Q: The target is the Retrotrans_gag domain-containing protein from Echinostoma caproni.

Target sequence: MDHESSSVQLALFRHTIGPDALRVINGFTYSPDEDRTDWQVVMAKMERYCLGESNETFERYIFNQRKQQHGEPLNTFVLELKSLAGSCNFCACLEESLIRDRFVVGLRDSAMVKRLLKIPKLTLKQCIDICRSE

Starting minibinder: SNPNRGLMLILLRRFLGPNPKANREIVEVVKKYPDDPDRAAEEIRRILEENGVKVDPERLRRFVRAVMRGEDPDKIIELFRRLMQ

Folding the sequences together gives this model.
Amino acid sequence: MDHESSSVQLALFRHTIGPDALRVINGFTYSPDEDRTDWQVVMAKMERYCLGESNETFERYIFNQRKQQHGEPLNTFVLELKSLAGSCNFCACLEESLIRDRFVVGLRDSAMVKRLLKIPKLTLKQCIDICRSE
Amino acid sequence: SNPNRGLMLILLRRFLGPNPKANREIVEVVKKYPDDPDRAAEEIRRILEENGVKVDPERLRRFVRAVMRGEDPDKIIELFRRLMQ
């Protein structure tokens, strides 16, 4: 394959994926043992990025640091936890329980936390409903 | 292993935007039906539809077959461009 044919095909790829995806790909970091010209290396990074795995440790760190801020409405806190969890690559079977756990740990009202922890088989829905009724 | 999964996901991002959950579902479908790309394509079509994306089913089948069979990236990109039309 000649050099000009490869340039046209690369330009078609870049156009097809669009500017946002292109910025992502251009921002990939490579370890010294990785060959950034190896298509299989680049494809593996594309997959990990799209699944959220390339950011998994960082996103889980951010998720696990999240505490309800002073004056933060309950609904805002819940929506933020769900959004952060979406980037964490949690197993689908565990995601809701991990959000529930982070909600309880991050809640500002320590008396409410004690009440919630007394509930057997506590669900995220129960956490939200009980806190709203206060 | 199939090195074209990353290519498939970055291309489908044109329709889905950033959507790790849909992407995980799509990869699980590809892994579940490794020898039945037409069944995989139908399940992927349903995932796209649940996320508000409707595409031509035959063009999607051709795209998914090429990805799962490990065909040349240039062919996969061309099939995706036809899917965008």
């Amino acid at each position: 394959m000649d050099h000009e044919s490869s340039s046209v095909q690369l330009a078609l790829f870049r156009h097809t994926i669009g500017p946002d995806a292109l910025r992502v790909i251009n921002g990939f970091t490579y370890s010294p043992d990785e060959d950034r010209t190896d298509w299989q290396v680049v494809m593996a990074k594309m997959e990990r990025y799209c699944l959220g795995e390339s950011n998994e440790t960082f996103e889980r760190y951010i998720f696990n640091q999240r505490k309800q801020q002073h004056g933060e409405p309950l609904n805002t806190f819940v929506l933020e936890l769900k959004s952060l969890a979406g980037s964490c690559n949690f197993c689908a079977c565990l995601e809701e329980s991990l959000i529930r756990d982070r909600f309880v740990v991050g809640l500002r009202d320590s008396a409410m936390v004690k009440r919630l922890l007394k509930i057997p088989k506590l669900t995220l829905k129960q956490c939200i409903d009980i806190c709203r009724s206060e | 292993s199939n090195p074209n999964r990353g290519l498939m996901l970055i291309l489908l991002r044109r329709f889905l935007g950033p959507n790790p959950k849909a992407n995980r579902e799509i990869v699980e479908v590809v892994k579940k039906y490794p020898d039945d790309p037409d069944r995989a394509a139908e399940e992927i079509r349903r995932i796209l539809e649940e996320n508000g994306v409707k595409v031509d089913p035959e063009r999607l089948r051709r795209f998914v077959r090429a990805v799962m069979r490990g065909e040349d990236p240039d062919k996969i990109i061309e099939l995706f461009r036809r899917l965008m039309q």

A: Every structure and binding outcome here is a computed prediction, not a measurement.

Q: Binder Arg13, in helix 1, only grazes target Asp20, Ala21 and Tyr49. Would p.Arg13Lys make a stronger or weaker binder?

A: Much weaker, by prediction. No reliable bound pose emerges although the charge is kept, and arginine's faint contacts don't explain why.

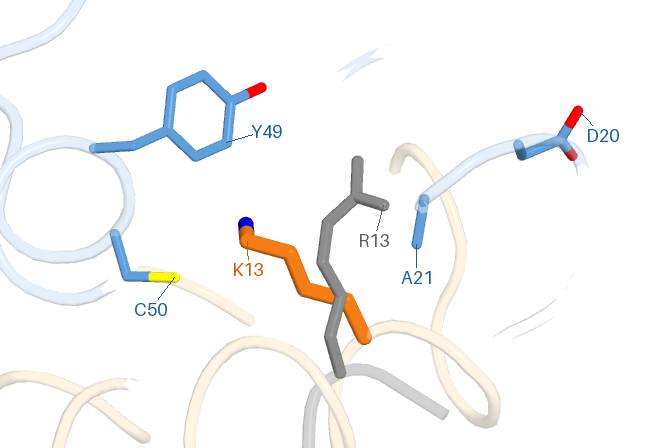
p.Arg13Lys near target Asp20, Ala21 and Tyr49, with the old side chain gray, the new one orange and target residues blue. Here and below, any dashes link polar atoms that lie close in one sampled model; the discussion ignores those that don't recur across predictions.

Q: Binder Arg14 lies against target Thr16 and Ile17, hydrogen-bonding to Thr16's backbone. Does the p.Arg14Phe variant hold on as well as the starting design?

A: No, it is predicted to hold far less well. Phenylalanine cannot make that hydrogen bond and meets target Ala21 instead; its rigid ring may fit poorly.

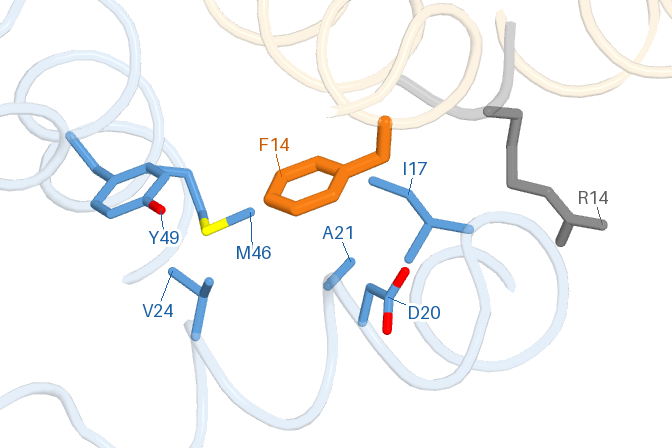
p.Arg14Phe near target Ile17 and Ala21, with the old binder laid onto the new pose.

Q: In helix 2, binder Arg24 touches target Leu51 and hydrogen-bonds to its backbone. Is binding preserved with p.Arg24Pro?

A: No, predicted binding falls sharply, with no trustworthy pose. Proline cannot donate that bond and probably disturbs the helix.

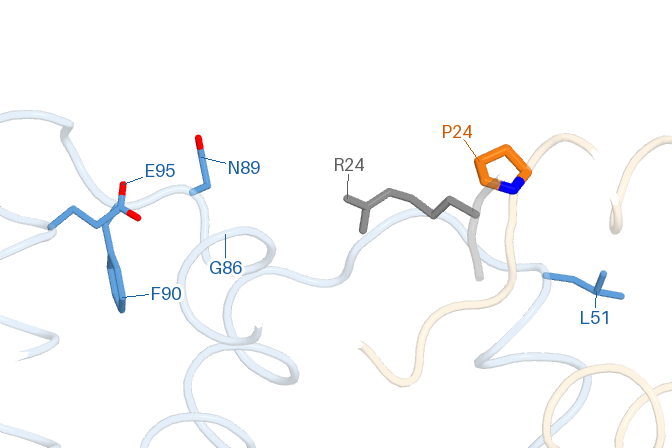
p.Arg24Pro near target Leu51 and Gly86.

Q: What about p.Arg24Lys at that same contact? Worth it?

A: Not for binding; little change is expected. Lysine still touches target Leu51 and bonds to target Gly86's backbone instead, which may compensate. The starting design remains the best so far.

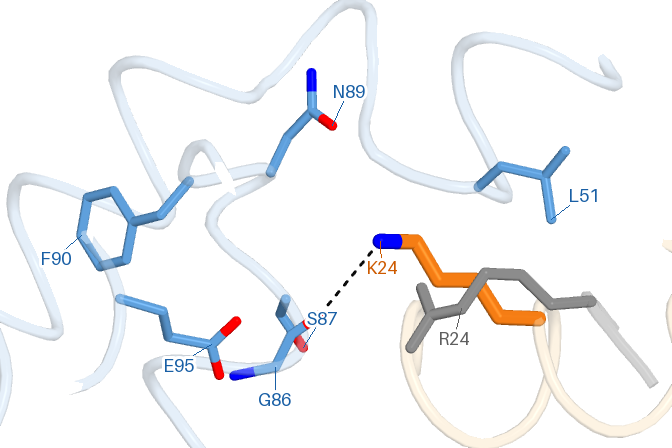
p.Arg24Lys near target Leu51 and Gly86.

Q: Binder Gly6 in helix 1 skims target Met43, Met46 and Glu47. Binder Arg81 in helix 5 touches target Leu12 and hydrogen-bonds to Thr16. Is p.Gly6Ile+p.Arg81Leu better than the best design so far?

A: No, it is modelled as a far poorer binder, without a dependable pose. Crowding at position 6 or losing arginine's hydrogen bond could be responsible.

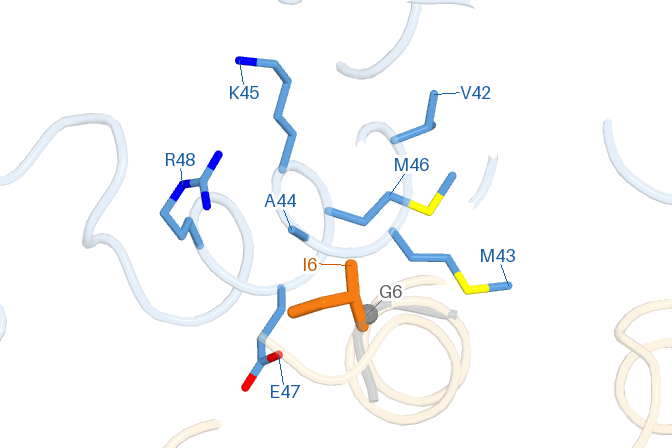
p.Gly6Ile near target Met43, Met46 and Glu47, with the variant laid onto the earlier pose.

Q: Binder Leu7 nestles against target Phe13, Trp39 and Met43. Is p.Leu7Phe predicted to bind more strongly?

A: No, it is predicted to bind more weakly. The ring keeps target Phe13 and Met43 but loses Trp39. Binder Pro20 gains target Ser54, while binder Arg24 loses its packing and Arg81 its hydrogen bond, suggesting that the bulk shifts the binder.

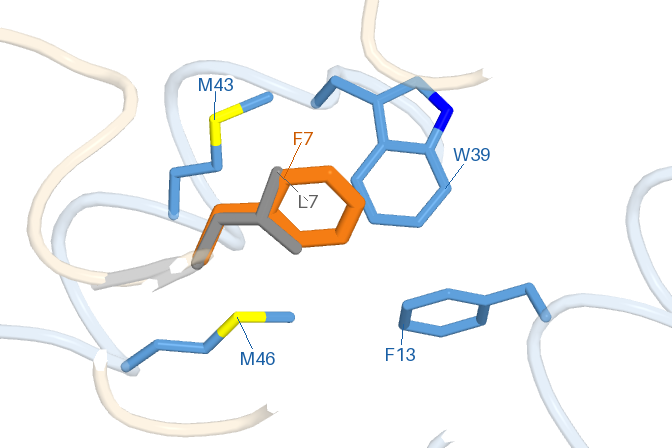
p.Leu7Phe near target Phe13, Trp39 and Met43.

Q: Binder Ile10, in helix 1, meets target Phe13, Ala21 and Met46, and binder Arg81 meets target Leu12 and Thr16. Would you call p.Ile10Leu+p.Arg81Lys stronger or weaker?

A: Weaker, as computed. Leucine adds target Ile17, Ile25 and Met43, but binder Leu7 loses target Phe13, and lysine merely touches target Thr16 without a hydrogen bond. Either change could be the costly one.

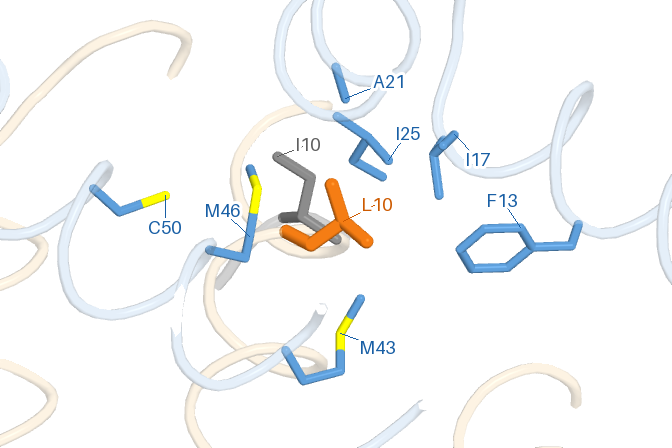
p.Ile10Leu near target Phe13, Ile17, Ile25 and Met46.

Q: Binder Gly6 sits just off target Met43, Met46 and Glu47. Does p.Gly6Glu hold on as well as before?

A: No, its predicted hold is far weaker, with no clear placement. Glutamate may be too large here, as isoleucine may be, and target Glu47 could repel it.

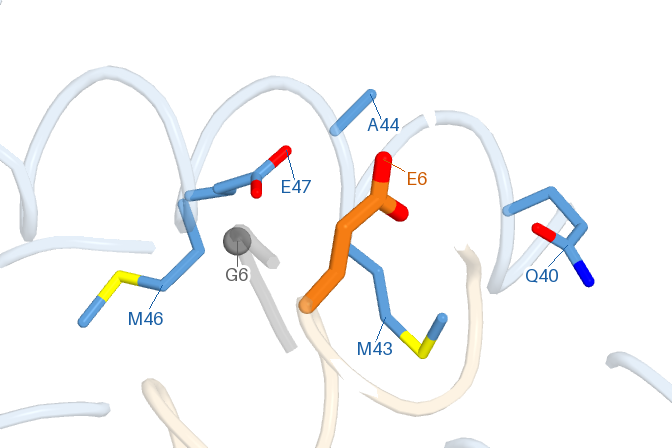
p.Gly6Glu near target Met43, Met46 and Glu47.

Q: Binder Arg5 forms a salt bridge with target Glu47, and binder Leu9 rests on target Glu47, Cys50 and Leu51. Is binding preserved with p.Arg5Asn+p.Leu9Phe?

A: No, modelled binding is reduced. Asparagine trades the salt bridge for a hydrogen bond. Phenylalanine keeps leucine's partners, but binder Arg24 leaves target Leu51. Lost charge pairing or a displaced helix 2 might matter.

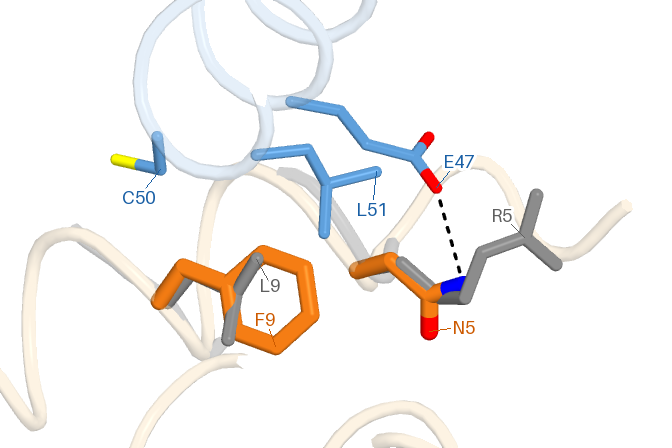
p.Arg5Asn+p.Leu9Phe near target Glu47, Cys50 and Leu51.

Q: Binder Lys21, in helix 2, has no lasting target contact. Is p.Lys21Gly worth it?

A: Not for binding, which is expected to stay about level. Glycine makes no lasting contact either, probably explaining the tolerance. The change is not kept.

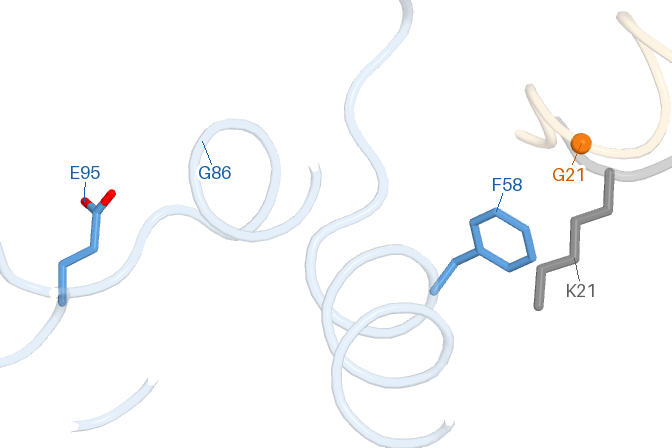
p.Lys21Gly with target Phe58, Gly86 and Glu95.

Q: Back at binder Leu9, against target Glu47, Cys50 and Leu51, is p.Leu9Asn a better binder?

A: No, it is predicted to be poorer. Asparagine retains only Cys50, and binder Ile10 loses target Phe13, though binder Pro20 gains target Leu51. A short polar group probably covers this patch less well.

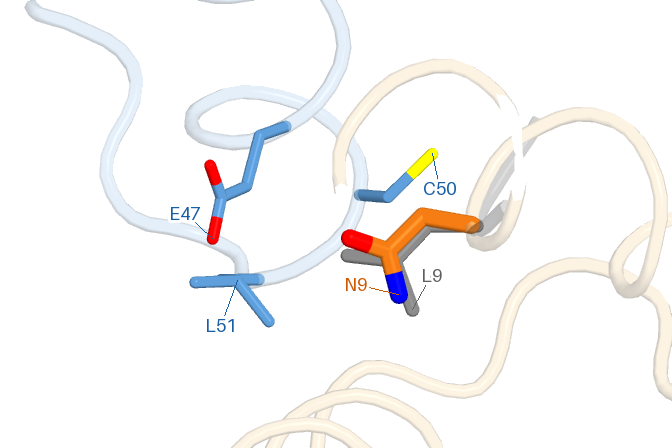
p.Leu9Asn near target Glu47, Cys50 and Leu51.

Q: Binder Ile10 faces target Phe13, Ala21 and Met46. Is p.Ile10Met predicted to bind more strongly?

A: No, it appears comparable and is not kept. Methionine gains target Ile17, Ile25 and Cys50 but loses Phe13, while binder Leu7 loses target Trp39. The gains and losses may cancel.

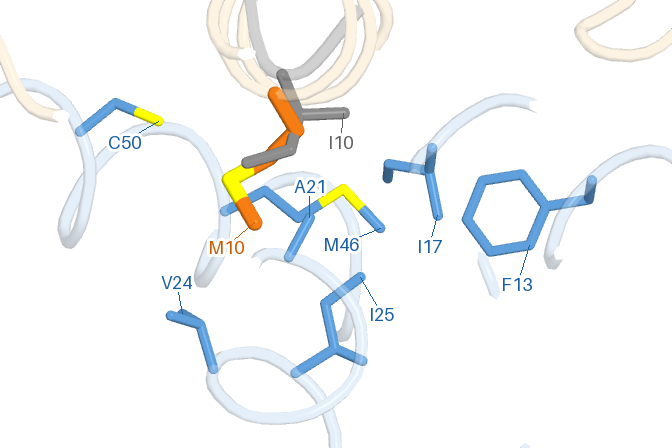
p.Ile10Met near target Phe13, Ile17, Ile25 and Cys50.

Q: Binder Asn23, in helix 2, touches target Cys50 and hydrogen-bonds to its backbone. Would p.Asn23Phe be stronger or weaker?

A: Far weaker in the prediction, with no convincing pose. The likely cause is a bulky ring replacing a compact hydrogen-bond donor.

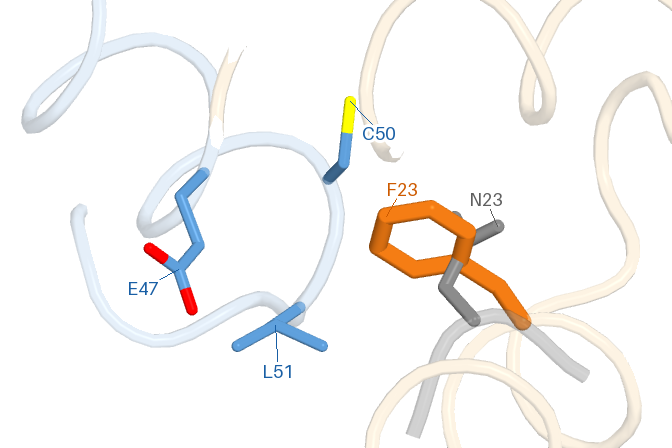
p.Asn23Phe near target Cys50 and Leu51, with the variant laid onto the earlier pose.

Q: Binder Arg14 contacts target Thr16 and Ile17, and binder Phe80 in helix 5 also meets Thr16. Does p.Arg14Pro+p.Phe80Tyr hold on as well?

A: No, it is expected to hold less well. Tyrosine keeps target Thr16, but proline makes no stable contact and may distort helix 1. Their effects cannot be separated.

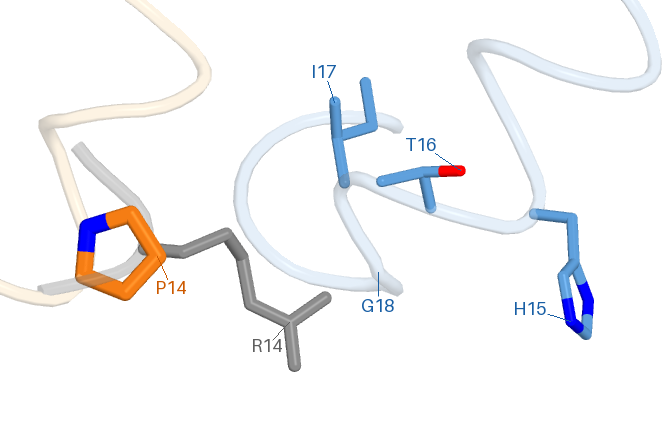
p.Arg14Pro near target Thr16 and Ile17.

Q: Binder Asn23 bonds to target Cys50, and binder Pro73 in helix 5 leans on target Trp39. Is binding preserved with p.Asn23Val+p.Pro73Ala?

A: No, predicted binding drops. Alanine keeps Trp39. Valine touches target Cys50 and Leu51 without a hydrogen bond, and binder Arg24 loses its own. Those missing bonds are a plausible cause, though neither change is isolated.

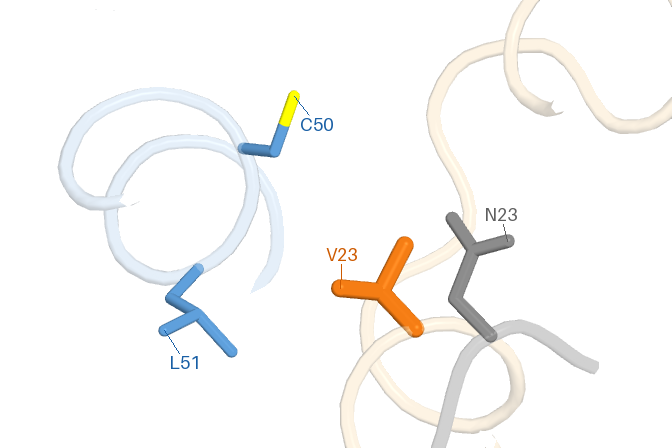
p.Asn23Val near target Cys50 and Leu51.

Q: Binder Ile77, in helix 5, covers target Phe13 and Thr16. Is p.Ile77Glu worth making?

A: Probably not; binding is predicted to fall. The binder sits differently, with glutamate touching target Ile17 and bonding to target Gly18's backbone. A charge probably suits the original, largely nonpolar patch poorly.

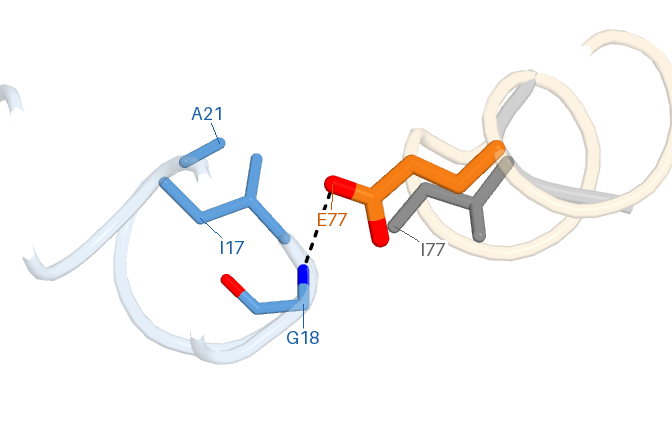
p.Ile77Glu near target Ile17 and Gly18, with the old binder laid onto the new pose.

Q: Binder Ile10 still sits against target Phe13, Ala21 and Met46. Is p.Ile10Val better than the best design so far?

A: Yes, it is the better predicted binder and is carried forward. Valine touches target Ile17 and Met46. Being one carbon smaller, it may seat more comfortably, though the contacts alone don't explain the gain.

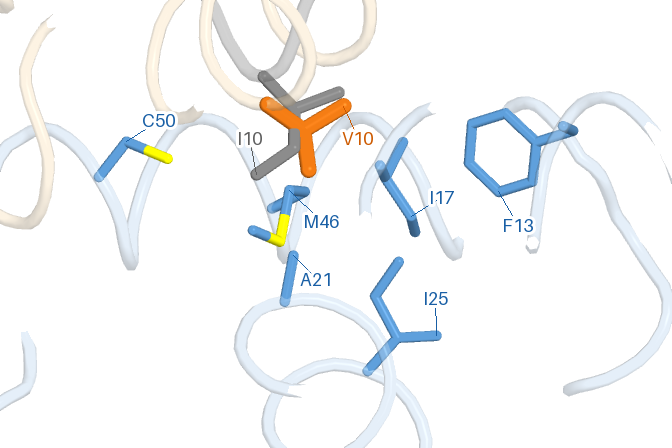
p.Ile10Val near target Phe13, Ile17 and Met46.

Q: In that design, binder Arg14 bonds to target Thr16's backbone and touches Ile17, while binder Pro73 meets target Trp39. Is adding p.Arg14Thr+p.Pro73Lys predicted to strengthen binding?

A: Yes, predicted binding improves, and both changes are kept. Threonine retains target Ile17 without the backbone bond, lysine retains target Trp39, and binder Ile77 loses target Leu12 and Thr16. These contacts leave the gain unexplained, and neither change can be credited alone.

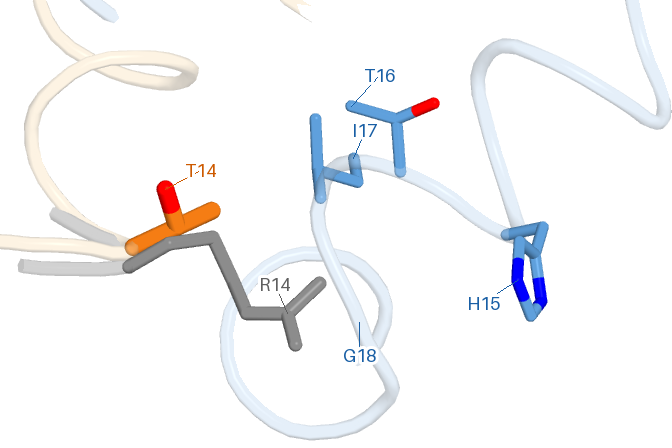
p.Arg14Thr near target Thr16 and Ile17.

Q: Which design is best overall?

A: The one carrying p.Ile10Val+p.Arg14Thr+p.Pro73Lys. It is predicted to bind far better than the start, with a confidently modelled interface.

Final sequence: SNPNRGLMLVLLRTFLGPNPKANREIVEVVKKYPDDPDRAAEEIRRILEENGVKVDPERLRRFVRAVMRGEDKDKIIELFRRLMQ

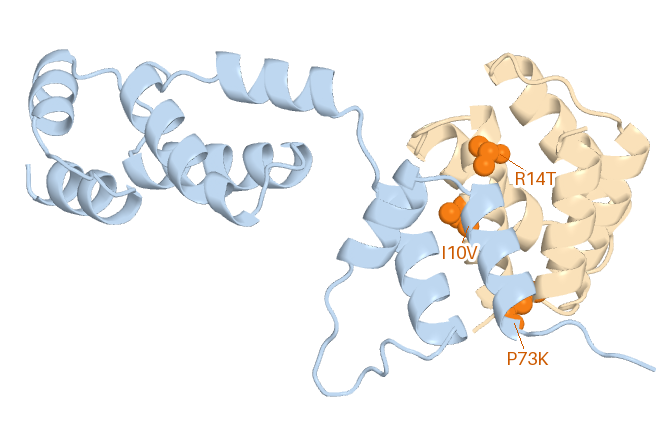
The final complex, with the target pale blue, the binder pale orange and side chains that differ from the start as orange spheres.

Q: What does this target want from a binder?

A: The predictions favor moderately sized nonpolar side chains on helix 1: binder Leu7 on target Phe13, Trp39 and Met43, binder Leu9 on target Cys50 and Leu51, and binder Val10 on target Phe13, Ile17 and Met46. From helix 5, binder Ile77 also covers Phe13.

Around that core they favor polar anchors: binder Arg5 paired with target Glu47, binder Asn23 and Arg24 (or lysine at 24) bonding to the target backbone, and binder Arg81 bonding to target Thr16. They also favor the binder's Thr14 and Lys73 together, and its Arg13, which finally forms a salt bridge with target Glu53.

On the binder, they argue against enlarging Gly6, phenylalanine at 7, 14 or 23, proline at 24 and possibly 14, lysine at 13, asparagine at 9 and glutamate at 77.